Mutating a Minibinder Against a Clostridium DUF1904 Protein

The target is a DUF1904 domain-containing protein from Clostridium.

Target sequence: MPQIKIRGLKESEVCKISKDMVDELQTLLKCPREYFTIELIPTTLIKDGEVVAPYAFVEIGWFDRGQQTQDMVAGIVTKHVLETGHESVDIMFTAFKESSYYENGMHF

Starting binder sequence: GYGLEQYDPLALHFILVTMIRELERRHPGDPAKQAAAERLMARLRAAREQGADDAEEKRRALEVLAELERQFGPEDVEAAVERGLQPP

Predicted complex (target, then binder):
């Protein structure tokens, strides 16, 4: 259940990359396509009292599959984000515990 | 069976957890099927915790799928697969 939260991109950019990005991620992770969620998080970035330009930041919540797979996921997401014309992207992973993830009141 | 062999062990685990819960939900007044769901859930979790590697975990998970088919019948299992492929 990879949950992809994107900050610093426009809605049009996220829509443009979403299909191909999820295609590559699904090929790598071999999970059902419906398990991928993408959210665009509107962000106003503040630095020293000023509104500043946001930067591309992606938070990925998932059930961990080891460092090698994580590096490959980061590479796929980075490639697609940079193809929109952004010069940089930061990616942070948050690993879920099965016992902390609930569906309809019952954990996995 | 049912096209689930294509998934990695982690995804297969979550698909099967969702399937077992759906099968349990569909039989609320059937103590034998309720007990089978509980036993197979425990067996599935043991397969994930005790598998020596990904291949062993996946093999044990697919054995749980086969037993689900025996306990609930192929029609119920096929419907549960459809639910298991949806987001939790």
């Amino acid at each position: 259940m990879p949950q992809i939260k994107i900050r610093g991109l426009k809605e049009s950019e996220v829509c443009k990359i979403s299909k191909d990005m999820v295609d590559e991620l699904q090929t790598l992770l071999k999970c059902p396509r419906e398990y991928f969620t993408i959210e665009l998080i509107p962000t106003t970035l503040i630095k020293d009292g000023e509104v500043v330009a946001p930067y591309a930041f992606v938070e990925i919540g998932w059930f961990d599959r080891g460092q090698q797979t994580q590096d490959m996921v980061a590479g796929i997401v980075t490639k697609h984000v940079l193809e929109t014309g952004h010069e940089s992207v930061d990616i942070m992973f948050t690993a879920f515990k099965e016992s902390s993830y609930y569906e309809n009141g019952m954990h996995f | 069976g049912y096209g689930l062999e294509q998934y990695d062990p982690l995804a297969l685990h979550f698909i099967l957890v969702t399937m077992i819960r759906e099968l349990e939900r569909r039989h609320p007044g059937d103590p034998a099927k309720q007990a089978a769901a509980e036993r197979l859930m425990a067996r599935l979790r043991a397969a994930r915790e005790q598998g020596a590697d990904d291949a062993e975990e996946k093999r044990r998970a697919l054995e749980v799928l086969a037993e689900l088919e025996r306990q609930f019948g192929p029609e119920d299992v096929e419907a549960a697969v459809e639910r298991g492929l949806q987001p939790p």

Every structure and every effect on binding described here is computed from a model's assessment of the predicted interface, not measured.

1. The binder mutations L10E/F14R/L85F/P88F give a variant far inferior to the starting design by the score. Originally, L10 and F14 in the binder's first helix lie against target F63, and F14 also reaches target M1, E98 and F108. The variant cannot be placed reliably on the target. Putting charges on a largely nonpolar patch is a plausible cause, although the new phenylalanines near the binder's C-terminus may contribute.

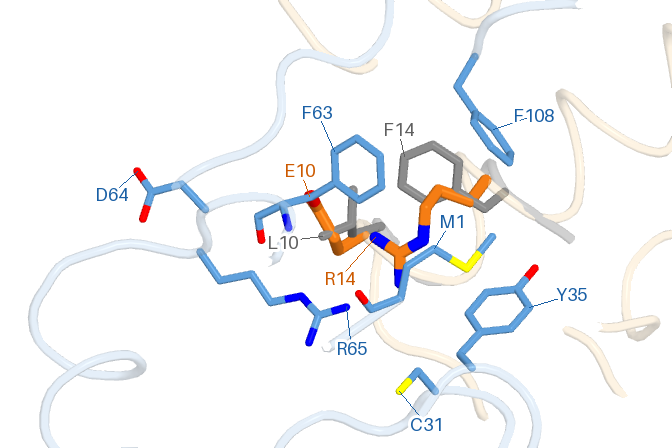
F14R and L10E near target M1, F63, R65 and F108, with old side chains in gray, new ones in orange and target residues in blue. In every panel, a dashed line is a polar contact in that particular model; only those that persist from model to model count as bonds in the text.

2. Made again from the starting design, D8V/R21L/R48N is also far inferior. Binder D8 and R48 form salt bridges with target R65 and E98, respectively, while binder R21 hydrogen bonds to the backbone of target H107. The replacements are all uncharged, and no dependable binding mode emerges, which suggests that some of these polar links help to position the binder.

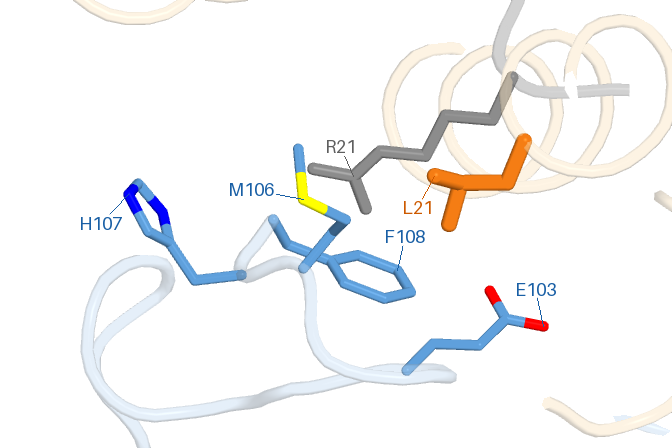
R21L beside target E103, M106, H107 and F108.

3. A11L/F14W/R48K scores far below the starting design. Each mutation preserves the general chemistry of its position, yet the model no longer settles on a complex. Binder A11 normally rests on target C31, and binder F14 fits among target M1, F63 and F108, so enlarging both may overcrowd this face of the helix.

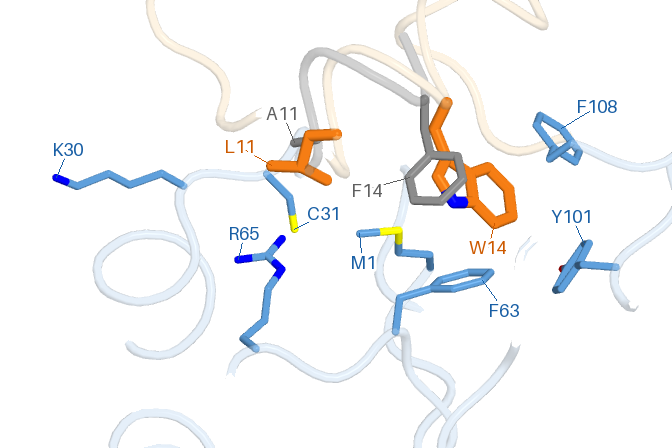
F14W and A11L with target M1, C31, F63 and F108.

4. With V17I/T18R, the variant is far superior by the score and becomes the best design so far. Binder T18 only grazes the target, whereas the longer arginine forms a salt bridge with target E103, hydrogen bonds to Y35 and lies against F108. Binder I17 keeps the valine's contact with target F108, while binder P88 loses touch with target E103 and F108. The arginine's new interactions offer the likelier explanation, but neither mutation is tested alone. Both are carried forward.

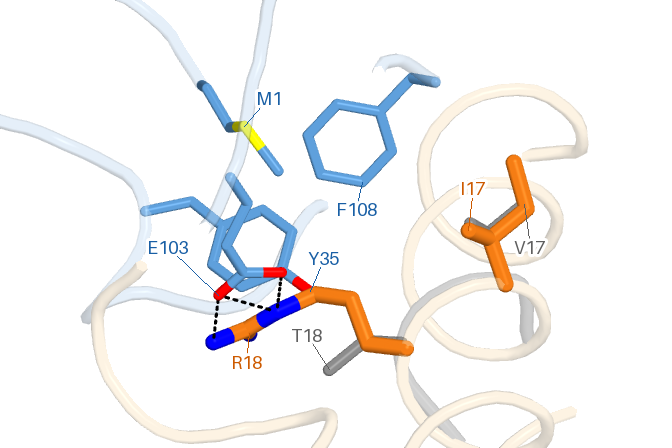
T18R and V17I with target M1, Y35, E103 and F108.

5. Y7H/L85I is far inferior to the best design so far. In the binder's opening loop, Y7 covers target C31 and P32; histidine keeps P32 and gains a hydrogen bond to the backbone of target K30, but gives up C31. Binder I85 still meets target P32, and binder P88 leaves target M1. The added hydrogen bond may be a poor exchange for the lost nonpolar contact.

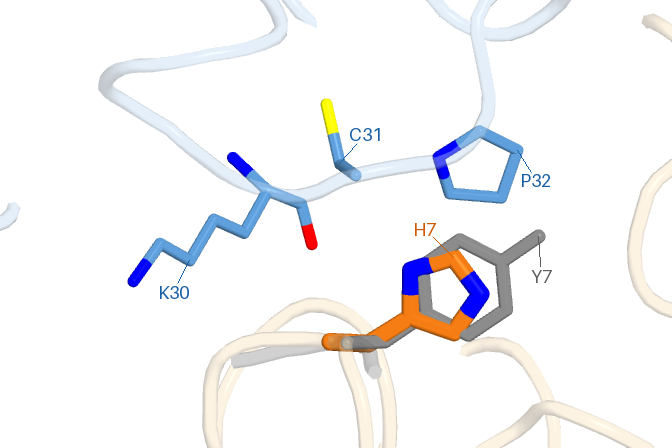
Y7H next to target K30, C31 and P32.

6. The combination I17V/R18M/H27L/Q50S proves far inferior by the score. Binder M18 still lies against target Y35 and F108, but lacks the arginine's hydrogen bond and salt bridge, and binder R21 now pairs with target E103. Binder V17 retains target F108, while positions 27 and 50 make no lasting contact. The result hints that position 18 needs a charged tip as well as length.

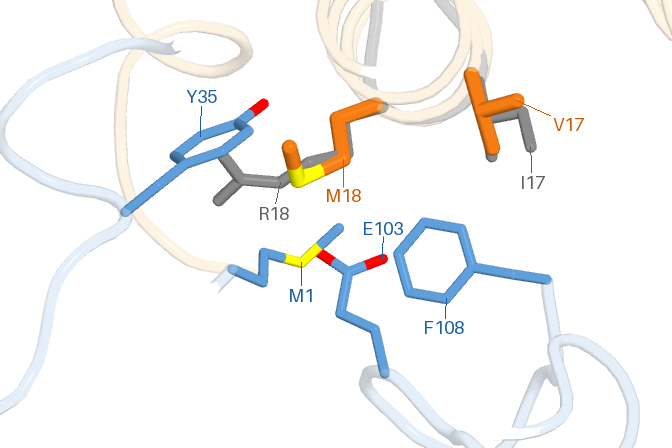
R18M and I17V among target M1, Y35, E103 and F108.

7. L10K/R21Y/R48E yields an inferior variant. Binder K10 and Y21 preserve the contacts of the residues they replace, and the lysine adds a salt bridge with target E98. At binder position 48, however, a salt bridge with that same glutamate gives way to a close approach of negative charges. Repulsion there could outweigh whatever the lysine supplies.

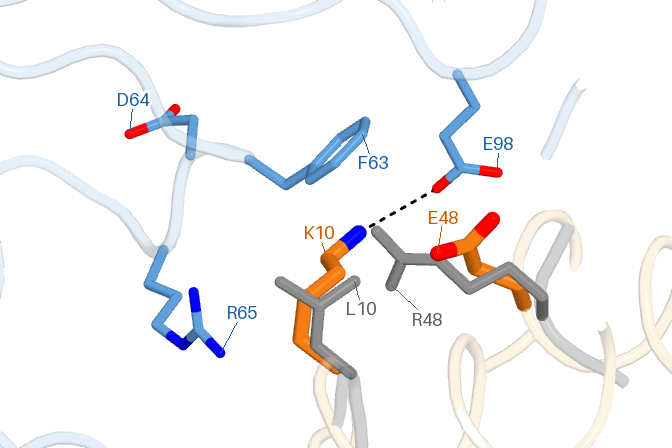
L10K and R48E with target F63, D64, R65 and E98.

8. For R48L/G84E/L85K/Q86N, the score is far inferior to that of the best design so far. The mutations remove the charge that pairs binder R48 with target E98 and put a lysine where binder L85 meets the nonpolar ring of target P32. Either could be costly, but the predicted arrangement is too uncertain to tell.

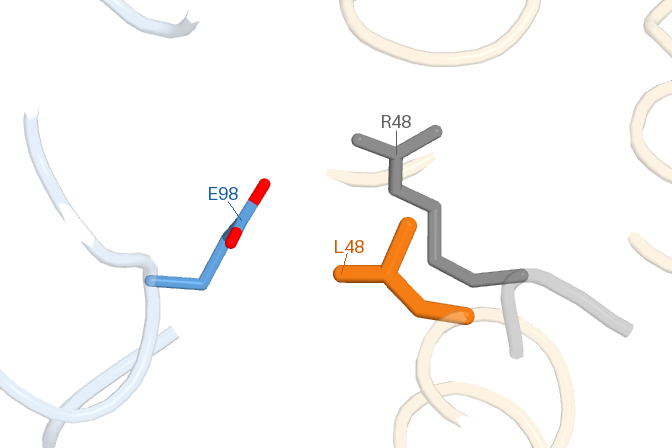
R48L and target E98.

9. Y7G/F14M is likewise far inferior, and its position on the target is poorly defined. Glycine removes the ring that covers target C31 and P32 and makes the binder loop more flexible. Methionine keeps binder position 14 nonpolar but offers no flat face to target F63 and F108. At least one of the lost rings probably matters.

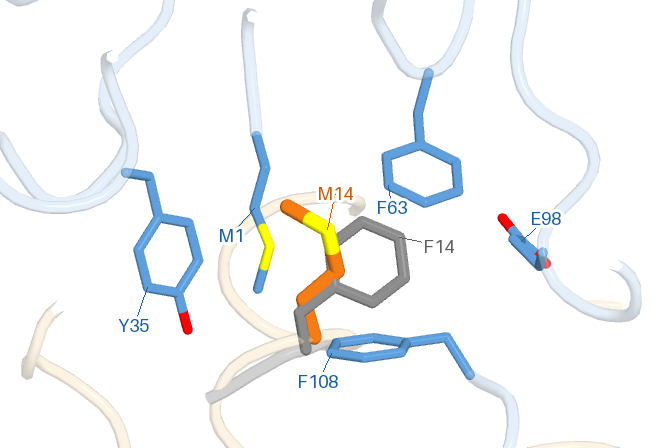
F14M amid target M1, Y35, F63, E98 and F108.

10. L10V/H13R/R21H/G84A is superior by the score, and all four mutations are kept. Binder R13 makes a salt bridge with target E98, which the histidine hardly reached, and binder H21 gains a hydrogen bond to target E103 and contact with F108. Binder V10 adds target M1, while A84 preserves a backbone hydrogen bond to target Y35. Nearby, binder F14 trades target E98 for Y35 and Y101, more natural partners for a phenyl ring. The gain may be shared among these changes.

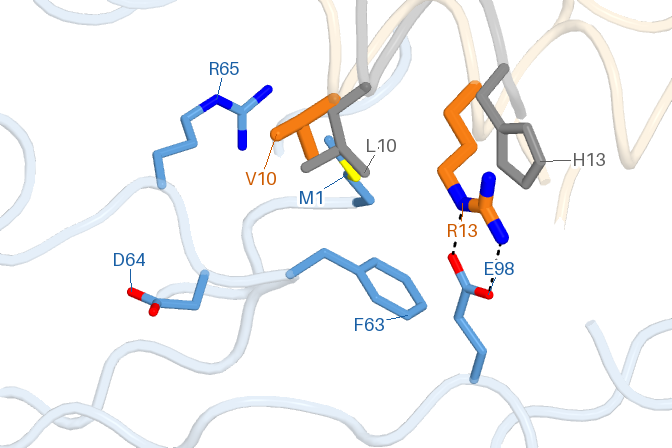
L10V and H13R with target M1, F63, R65 and E98.

11. Built on this new design, A11M/R13K/R48Y/P88A is far inferior. Binder M11 extends beyond target C31 to P32, Y35 and R65, but its neighbor V10 loses target M1 and F63, as though the larger side chain displaced the helix. Binder K13 retains a salt bridge with target E98, whereas Y48 makes no consistent contact. Extra contacts at one position can evidently accompany a poorer interface overall.

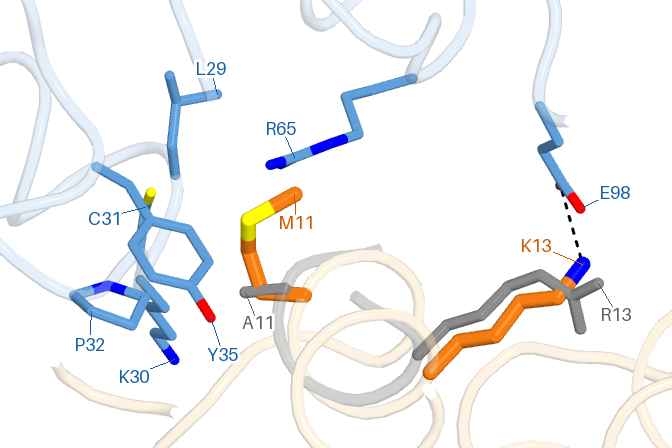
A11M and R13K with target C31, P32, Y35, R65 and E98.

12. A11Q/R48Q also falls far below the best design so far. Binder Q11 reaches target P32 and Y35 and hydrogen bonds to R65, but binder D8 loses its backbone hydrogen bond with target K30. Binder Q48, being neutral, cannot keep the salt bridge with target E98. Like the preceding variant, this one both enlarges position 11 and neutralizes position 48, so the effects cannot be separated.

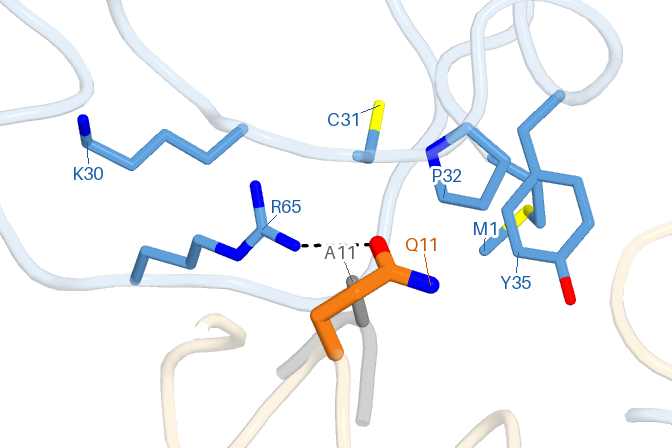
A11Q beside target K30, C31, P32, Y35 and R65.

13. By the score, D8E/V10M/A11S/R13F is far inferior. Binder E8 keeps the aspartate's links to target K30 and R65, and S11 still touches target C31. However, binder F13 forfeits the salt bridge with target E98, binder M10 lacks the contact with target M1, and binder F14 loses target M1, Y35 and Y101. Much of what appeared in variant 10 is thus undone, which may account for the decline.

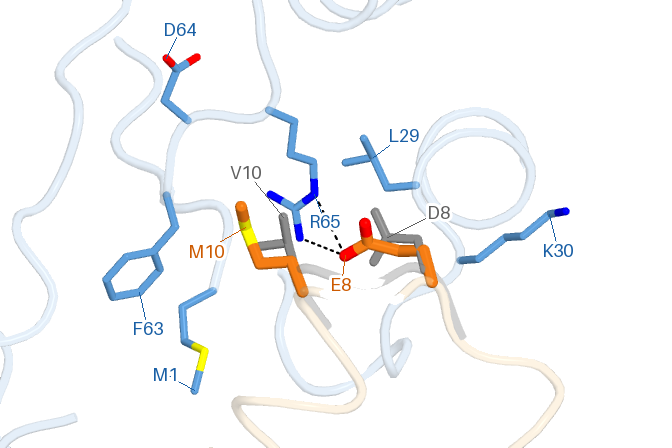
D8E and V10M near target M1, L29, K30, F63 and R65.

14. R18M/R45F/Q86H/P87A is inferior to the best design so far. Binder M18 again lacks the arginine's polar links to target Y35 and E103. In the binder's second helix, F45 lies against target E98 and F108 but cannot donate the hydrogen bond that R45 gave to the F108 backbone. Binder A87 only brushes target E34, where the proline rested. Nonpolar contact seems an incomplete substitute for what the arginines provide.

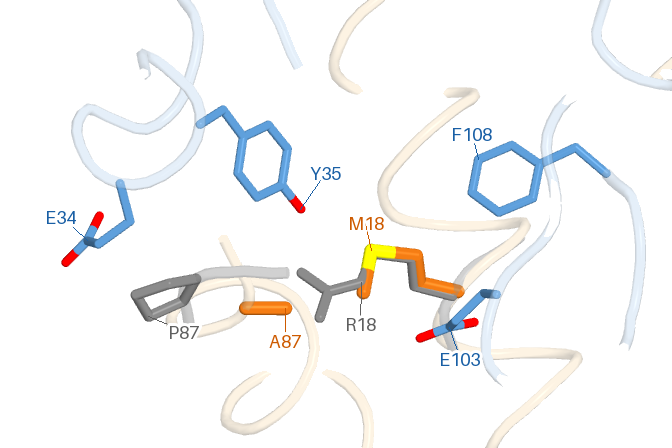
R18M and P87A with target E34, Y35, E103 and F108.

15. I15F/E24D leaves the score essentially unchanged and is not adopted. Binder I15 sits against target P32 and Y35, which the phenylalanine only skims, and binder position 24 stays at the fringe of target M106. Binder Y7 loses target C31, while R83 gains a salt bridge with target E103. These changes may offset one another, or each may matter little.

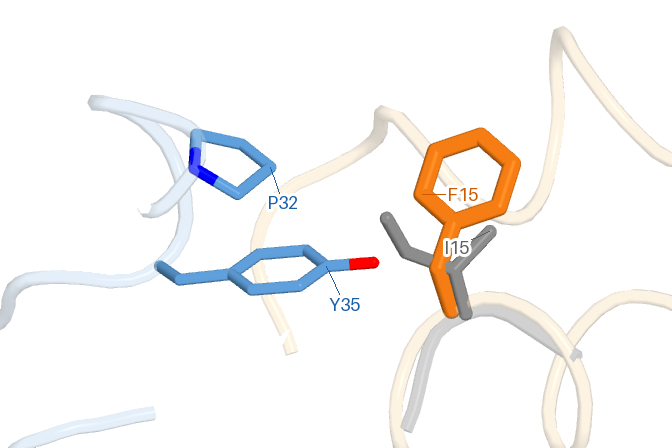
I15F next to target P32 and Y35.

16. The pair D8E/A84E gives a far inferior score. Binder E8 touches target K30, but this time both the backbone hydrogen bond and the salt bridge with target R65 are missing, and binder V10 loses target M1 and F63. Binder E84 hydrogen bonds to target Y35 and rests against it. Since E8 kept its polar links in variant 13, its extra length is unlikely to be the whole explanation; the bulkier residue at 84 may also shift the binder.

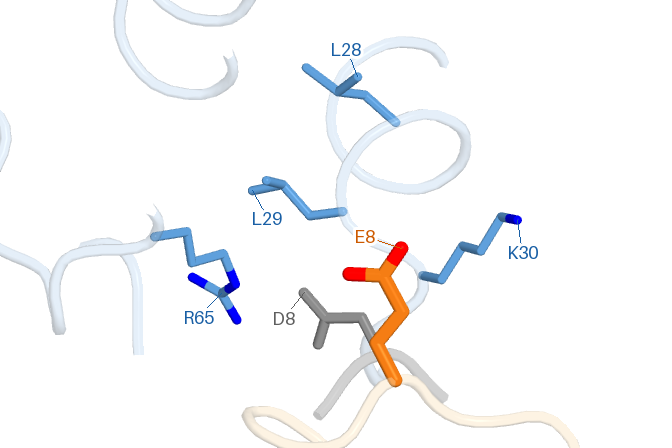
D8E with target L28, L29, K30 and R65.

17. E24H/A79E/P88A is superior by the score and becomes the best design so far. Binder A88 stays against target Y35 and gains a backbone hydrogen bond with target M1, perhaps because removing the proline ring frees the chain end. Binder R45 regains a hydrogen bond to the backbone of target H107, although V10 loses target M1. Binder H24 remains peripheral and E79 makes no lasting contact. The contacts therefore point to P88A, but it is not isolated, and it did not rescue variant 11.

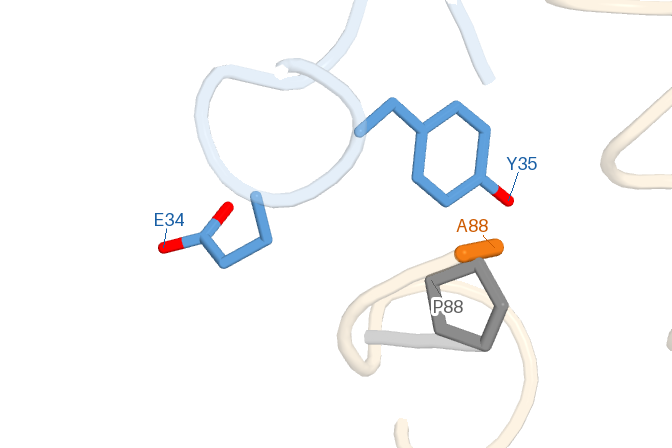
P88A beside target E34 and Y35.

18. Q6R/Y7I/H21L/Q86D turns out far inferior. Binder L21 keeps contact with target M106 and F108 but cannot hydrogen bond to E103 as the histidine does. Binder I7 holds target P32 without reaching C31, and binder I15 slips off P32. Binder positions 6 and 86 remain marginal, so the changes at 7 and 21 are the more probable causes.

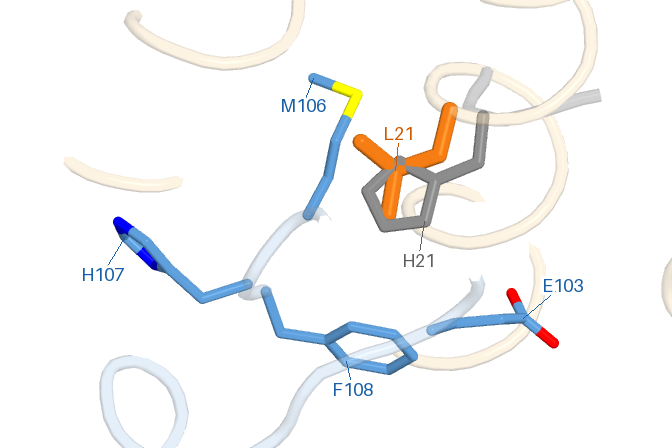
H21L among target E103, M106, H107 and F108.

The best design overall is variant 17, which carries L10V/H13R/V17I/T18R/R21H/E24H/A79E/G84A/P88A. It is far superior to the starting design by the score, and its interface is predicted with confidence.

Final binder sequence: GYGLEQYDPVALRFILIRMIHELHRRHPGDPAKQAAAERLMARLRAAREQGADDAEEKRRALEVLAELERQFGPEDVEEAVERALQPA

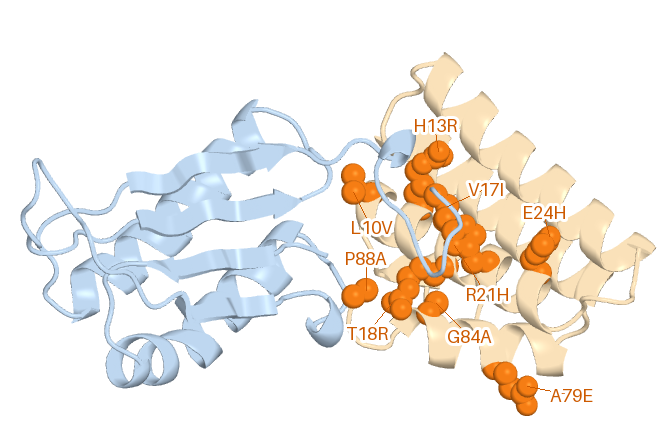
The whole final complex, with the target in pale blue, the binder in pale orange and side chains that differ from the start as orange spheres.

Against this target, the predictions favor a binder helix with a closely fitted nonpolar face. At its center is phenylalanine at binder position 14, surrounded by target M1, Y35, F63, Y101 and F108. Valine or leucine at binder position 10 meets target F63, alanine at 11 fits against target C31, and isoleucine at 17 covers target F108. Position 15 accepts isoleucine or phenylalanine. In the preceding binder loop, the favored residues are tyrosine at 7, over target C31 and P32, and aspartate at 8, linked to target K30 and R65.

Around this face, the predictions favor polar partners for the target's glutamates and exposed backbone. Binder R13 pairs with target E98, binder R18 and H21 engage target E103, and binder R45 hydrogen bonds to the backbone of target H107 and F108. Near the binder's C-terminus, alanines at 84 and 88 allow backbone hydrogen bonds to target Y35 and M1, while leucine at 85 covers target P32.

The predictions disfavor replacing binder Y7, D8 or F14, enlarging A11, placing a charge at 10, or removing the hydrogen-bonding groups at 18 and 21. Every variant that replaces binder R48 is also inferior, although its salt bridge with target E98 is not among the final contacts. Because the mutations were always made in groups, these preferences are inferred from combinations, and they are best supported where several variants agree.